Client: The target is a DUF4136 domain-containing protein from Chryseobacterium: MKIHLYVYLFLFLNCQSQSADHNTFSQKAEIQFEDNYHYPYSLTEKNFLVIDTQDKMDQIYSTIHKKNGGRRLAPIPAITDEDTFIIIKPALRNSNDVSVEKMTIDNGTLYIKVKAFNNPNFSQTSRTSPNILLKILKKISVKKVVTQYLKSTS

The starting design is an 89-residue minibinder: SLAASIASFFLATLAYMANFEVEDDEDSKDFEYIFEELRKQFANIARVFFRAVRNGASKKKLRKLHKLGRGLLKQFRYYQGEYRAFRAQ

The predicted pose of the binder on its target:
């Protein structure tokens, strides 16, 4: 049930993206993305990592598979010329995770808007920044990542 | 032709993956996620392949996309084996 809904939302967002770009003046171009997974452990020593080769992706997933004790296997994504995979490591405030709400790109700087999110599957006492794997739905060049917190009323 | 042969692979594999079902229970949720993620990724590679054919892509590019698709199918079959072993316990 939920996978079919997710597929339809994905297709719908692809159909809508051209309309959203048509009327925006001075607003940075919004980028379509998928939030693949949030890992409560380090996948890279860098502040962010563009995963631009299948060998790098295989190496990242070797770490994930080791952390999962072999039984919990995550499928390894395939990288194409039409997507960009990136790991980000947003700083935490009052929560153990964030939800990724929006991203834009401007001159090689990726701006990622987040909200605080308390992930029940993560430690409730640890403040380790999540390593979030994102799939951006076009090939882009990322030189810098800036995380911005949206104002929250909850 | 090469394009037709690879297209047949993608279409047959899409149907194959769609016909495999996981029990809808708490113990199988991780497997359900894995198979749905693999279906999604395979569908995306298939879409890229058919676009590449329409755009007149080289045989080298078509073979690369075919290899990516075969890799995803291999992962799918591996997890099918893991799932069946899990359910037999």
């Amino acid at each position: 049930m939920k996978i079919h809904l997710y597929v339809y939302l994905f297709l719908f967002l692809n159909c809508q993206s051209q309309s959203a770009d048509h009327n925006t003046f001075s607003q940075k171009a919004e980028i379509q993305f998928e939030d693949n997974y949030h890992y409560p452990y380090s996948l890279t020593e860098k502040n962010f990592l563009v995963i631009d080769t299948q060998d790098k992706m295989d190496q990242i997933y070797s770490t994930i598979h080791k952390k999962n004790g072999g039984r919990r296997l995550a499928p390894i994504p395939a990288i194409t010329d039409e997507d960009t995979f990136i790991i980000i490591k947003p700083a935490l405030r009052n929560s153990n995770d964030v939800s990724v709400e929006k991203m834009t790109i401007d001159n090689g700087t990726l701006y990622i808007k987040v909200k605080a999110f308390n992930n029940p599957n993560f430690s409730q006492t640890s403040r380790t920044s999540p390593n979030i794997l994102l799939k951006i739905l076009k090939k882009i060049s990322v030189k810098k990542v800036v995380t911005q917190y949206l104002k929250s009323t909850s | 032709s090469l394009a037709a042969s690879i297209a047949s692979f993608f279409l047959a594999t899409l149907a194959y993956m769609a016909n495999f079902e996981v029990e809808d229970d708490e113990d199988s949720k991780d497997f359900e996620y894995i198979f749905e993620e693999l279906r999604k990724q395979f569908a995306n590679i298939a879409r890229v392949f058919f676009r590449a054919v329409r755009n007149g892509a080289s045989k080298k590019k078509l073979r690369k996309l075919h290899k990516l698709g075969r890799g995803l199918l291999k992962q799918f079959r591996y997890y099918q084996g893991e799932y069946r072993a899990f359910r037999a316990q």

Where do they meet?

Consultant: Mainly along a target loop running from R71 to D83. On the binder's second helix, I34, E37 and L38 gather around target P75, while V48 and R51 meet target E82. From the third helix, Q75 and Y79 hydrogen-bond to the loop's backbone. None of these binders has been made or tested, so structures and binding effects alike are predictions.

Client: Give me a call on E36M+Q75Y: keep, cut, or indifferent?

Consultant: Cut; predicted binding worsens sharply. Binder E36 has no steady contact, but Q75 rests against target I76 and hydrogen-bonds to its backbone. This candidate has no reliable bound structure. I suspect Q75Y, though the pair doesn't isolate it.

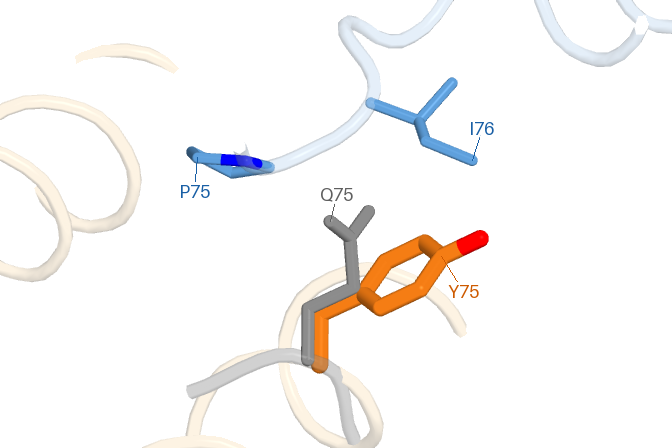
Q75Y, with the old side chain gray, the new one orange, and target P75 and I76 blue. Each close-up shows one of several predicted models, with close polar atoms joined by dashes; the description keeps to bonds found in a majority of the models.

Client: True or false: with Q75V, the binder no longer binds as well as the template, our best design so far.

Consultant: True; it is predicted to bind far less well, with no convincing placement on the target. Valine's side chain cannot hydrogen-bond, so losing the link to target I76 is a plausible cause.

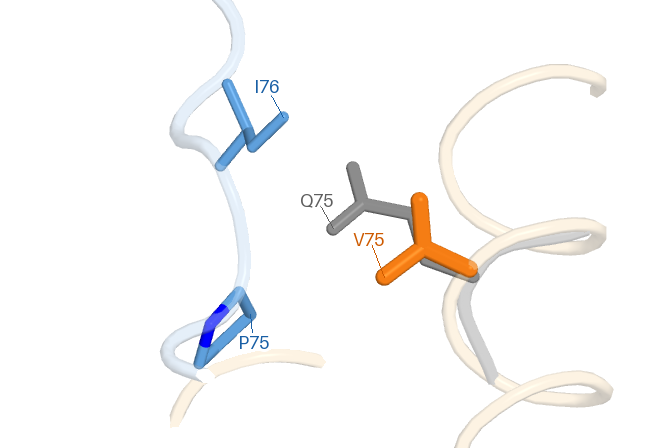
Q75V laid onto the template's pose, beside target P75 and I76.

Client: What would you expect from Q75N?

Consultant: Expect much weaker binding, again without a dependable pose. Asparagine keeps the amide but is one carbon shorter, which suggests that bonding to target I76 takes glutamine's reach as well as its chemistry.

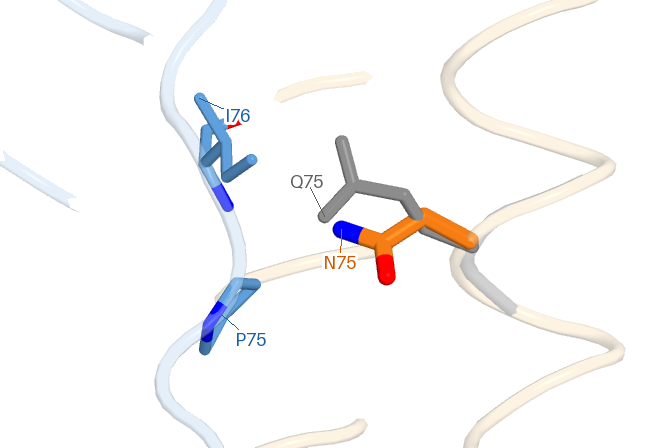
Q75N laid onto the template's pose, near target P75 and I76.

Client: Tell me what V48A+K61Y would do to binding, if anything.

Consultant: Probably weaken it greatly; the modelled complex is too uncertain to read. In the template, V48 lies against target E82, and K61, on the third helix, grazes target D81. Lost packing or a lost positive charge near these acids could be responsible.

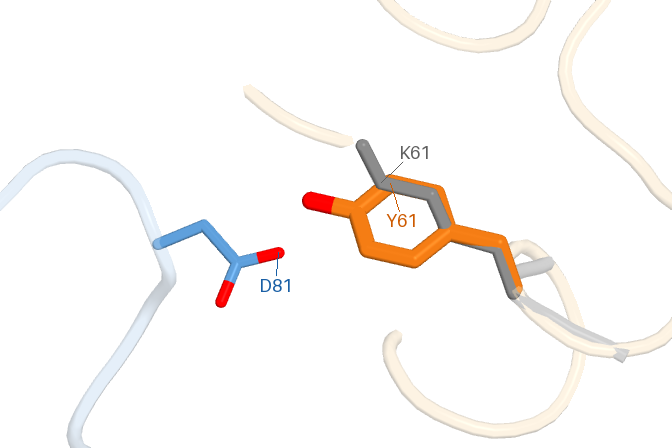
K61Y laid onto the template's pose, beside target D81.

Client: Keep, cut, or indifferent on V48R+F86D?

Consultant: Cut; computed binding worsens. R48 keeps valine's contact with target E82, adds a salt bridge to it and reaches target T80. On the third helix, D86 brushes target R71 and R72, where phenylalanine has no steady partner. These contacts look favorable and don't explain the decline.

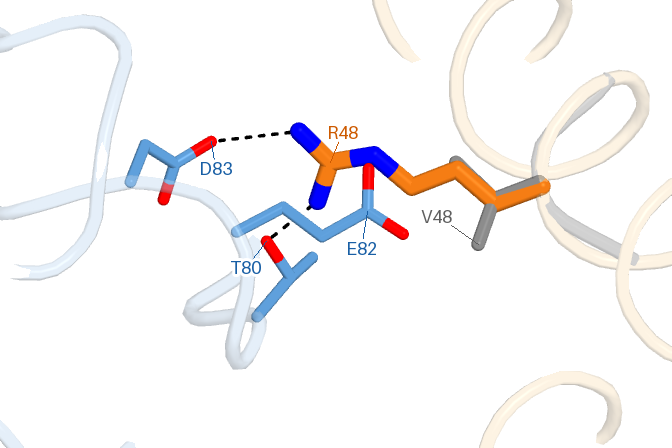
V48R with target T80, E82 and D83, the template laid onto the new pose.

Client: True or false: I34D+Y78V binds less well than the template.

Consultant: True, by prediction. Binder I34 covers target L73 and P75, whereas D34 keeps only P75, and the binder shifts. Its position 78, on the third helix, has no steady contact either way. A charge probably suits that nonpolar patch poorly, though Y78V could contribute.

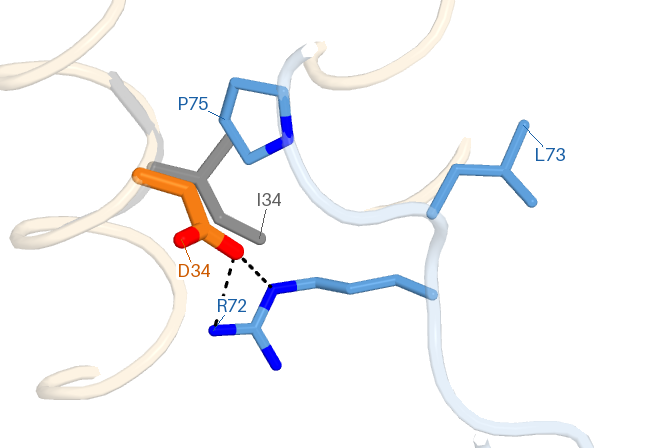
I34D with target R72, L73 and P75, the template laid onto the new pose.

Client: What should I expect if I34D+V48R is applied?

Consultant: Expect far weaker binding, with no credible docked arrangement. The template's I34 meets target L73 and P75, and its V48 meets E82. Putting charges in place of both nonpolar side chains may loosen both ends of the grip on the loop.

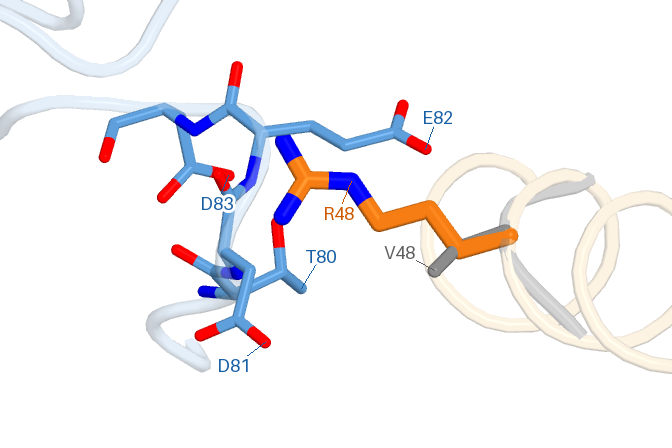
V48R laid onto the template's pose, near target T80, D81, E82 and D83.

Client: And what would V48A alone do to binding?

Consultant: Weaken it, the prediction says. Alanine hardly reaches target E82, and binder Q41 loses its packing against target P77. The drop is smaller than with V48A+K61Y, suggesting that K61Y adds harm in that pair.

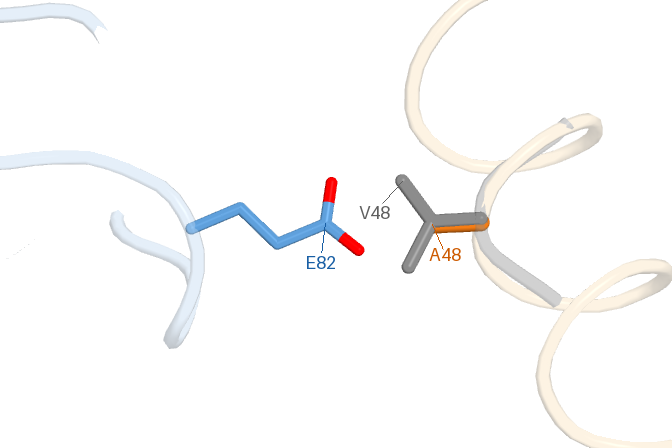
V48A beside target E82, the template laid onto the new pose.

Client: What is your call on Q41I+R47H?

Consultant: Keep; predicted binding improves, and this candidate becomes the template. Both mutations sit on the second helix. Q41 lies against target P77 and bonds to the backbone of A78, while I41 only skims target P75 through A78. Neither R47 nor H47 has a steady contact. Elsewhere, binder V48 gains target T80, and binder L72 loses target A78. That trade doesn't clearly explain the gain, and neither mutation can take sole credit.

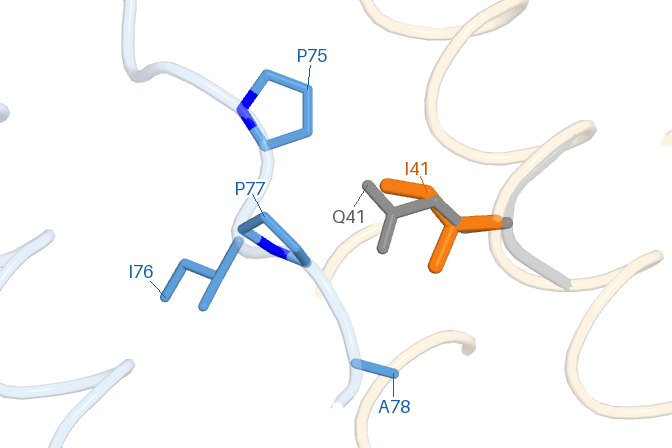
Q41I along target P75, I76, P77 and A78, the previous binder laid onto the new pose.

Client: True or false: Q75E falls short of this new template.

Consultant: True; modelled binding is weaker. E75 forms a salt bridge with target R72, and binder H47 picks up target F12, but the packing and hydrogen bond at target I76 disappear. Glutamate has glutamine's length without its hydrogen-bond donor, so the backbone bond seems worth more than the charge pair.

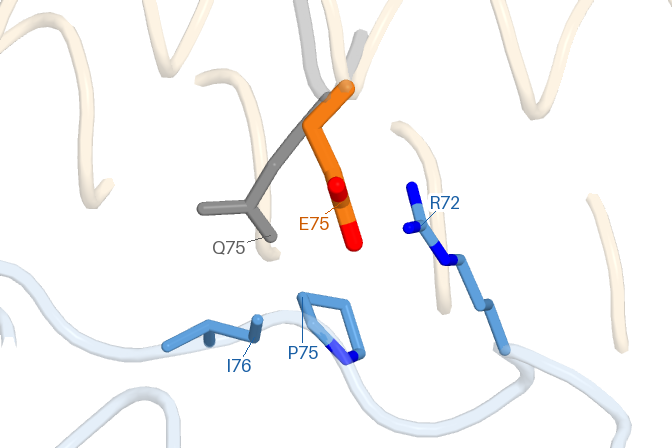
Q75E with target R72, P75 and I76.

Client: What would you expect with V48I?

Consultant: Expect weaker binding. Isoleucine meets target T80 and E82 just as valine does, so the contacts offer no explanation. With alanine also falling short, a close fit to valine's size is one possibility.

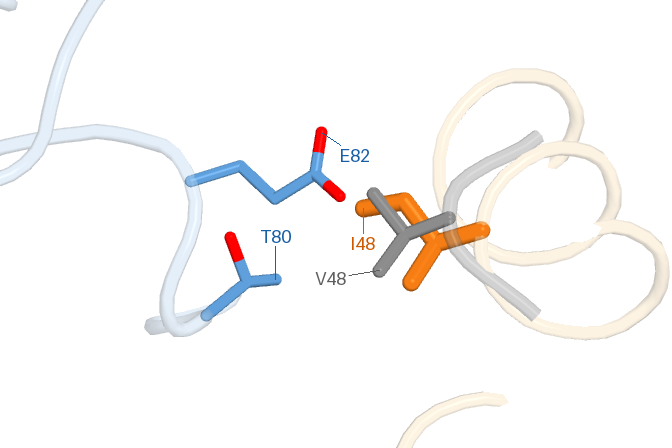
V48I beside target T80 and E82.

Client: How would L38Y affect binding, if at all?

Consultant: It is predicted to weaken it severely, leaving no trustworthy pose. Binder L38 sits against the ring of target P75, where a bulkier side chain with a polar tip may not fit.

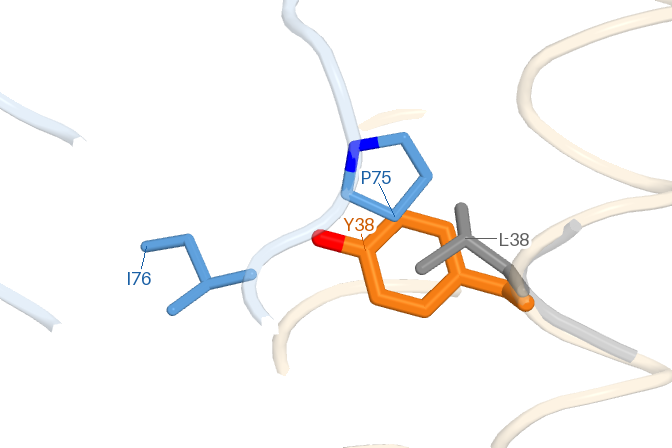
L38Y beside target P75 and I76.

Client: Give me a call on A15V+A18V.

Consultant: Indifferent; computed binding is about flat, so the template stays. Neither of these first-helix alanines has a steady contact. V15 still has none, V18 meets target L5 and Y8, and binder F86 gains target R71. Extra contacts evidently need not improve a design.

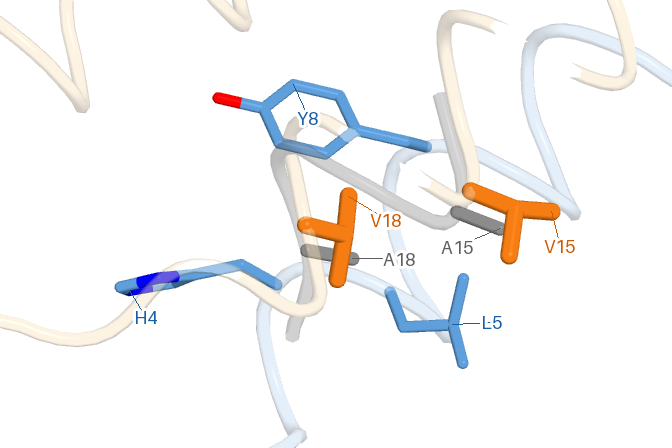
A15V+A18V with target H4, L5 and Y8.

Client: True or false: with Y33W, the binder no longer matches the template.

Consultant: False; it is predicted to bind better and becomes the template. Y33, on the second helix, bonds to the backbone of target N36 in the starting design, but has no steady contact after Q41I+R47H. W33 settles against target P75. Broad aromatic faces pair well with proline rings, which likely explains the gain.

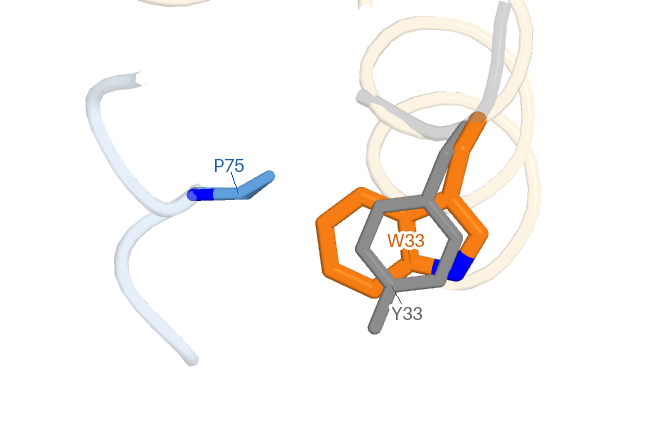
Y33W beside target P75.

Client: What would you expect if A15L+H47F were applied?

Consultant: Expect roughly unchanged binding, so neither carries forward. In the current template, A15 grazes target L5 and H47 rests on target C15. L15 has no steady partner, and F47 meets target L11 instead. Binder L14 gains packing and a backbone hydrogen bond with target Y8, while binder Y79 loses its hold on target L73 and A74. The gains and losses may cancel.

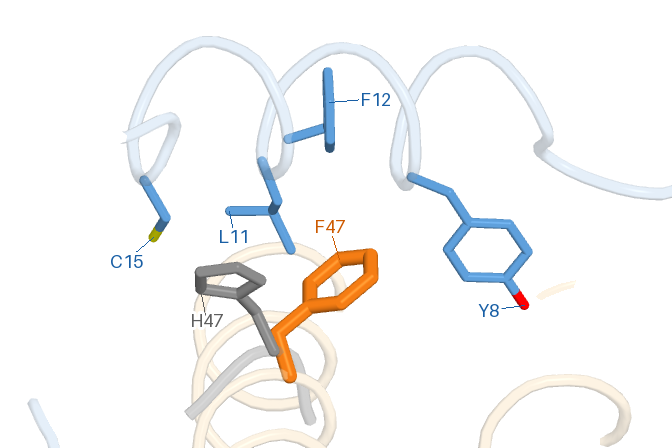
H47F with target Y8, L11, F12 and C15.

Client: Tell me what E36K+I45V would do to binding.

Consultant: Strengthen it, according to the prediction, so both second-helix mutations join the template. E36 at this stage hydrogen-bonds to target Y8, while K36 has no steady contact. I45 presses on target A78, while the smaller V45 lightly touches A78 and T80. These contacts don't account for the improvement, and the two effects can't be separated.

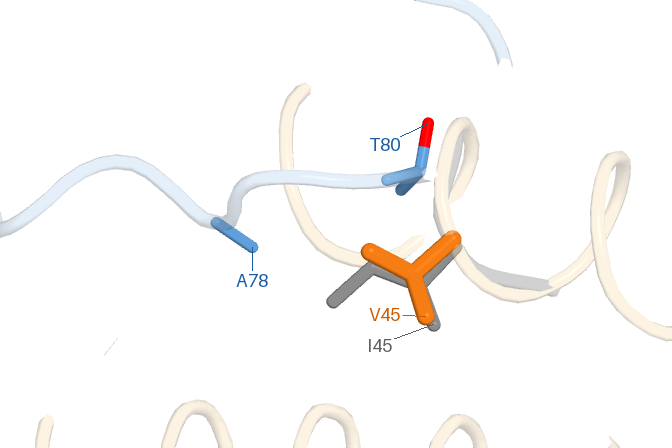
I45V beside target A78 and T80.

Client: Which candidate is best overall?

Consultant: The one carrying Y33W+E36K+Q41I+I45V+R47H, with a confidently modelled interface and far better predicted binding than the start: SLAASIASFFLATLAYMANFEVEDDEDSKDFEWIFKELRKIFANVAHVFFRAVRNGASKKKLRKLHKLGRGLLKQFRYYQGEYRAFRAQ

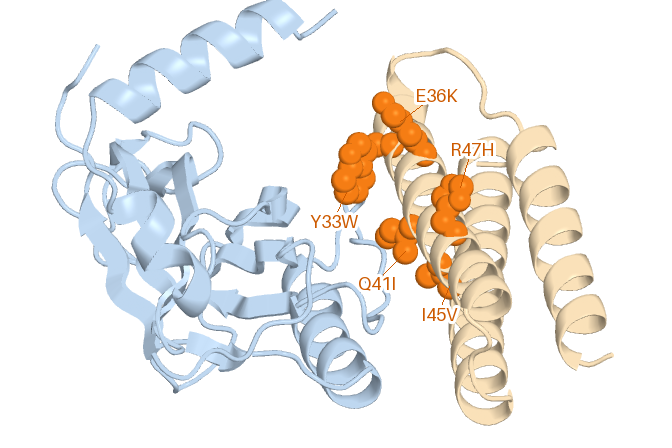
The final complex, with the target pale blue, the binder pale orange, and side chains that differ from the start as orange spheres.

Client: So what does this target want from a binder?

Consultant: The predictions favor a close wrap around target P75, supplied by binder W33, I34, E37 and L38. A broad aromatic suits position 33, while 38 prefers leucine to tyrosine and 34 probably needs to stay nonpolar. They also favor hydrogen bonds to the loop's backbone, from binder Q75 to target I76 and from binder Y79 to target A74.

Further along, they favor valine at binder position 48, against target T80 and E82. Complementary charges flank the final interface, with binder D30, R51 and K61 pairing with target R71, E82 and D81, respectively. Q41I+R47H and E36K+I45V are supported only as pairs.

They argue against replacing binder Q75, even with asparagine or glutamate, against shrinking or enlarging V48, and, less certainly, against aspartate at 34 or tyrosine at 61. Added contacts with the target's N-terminal stretch bring no predicted net gain, so the fit to the loop comes first.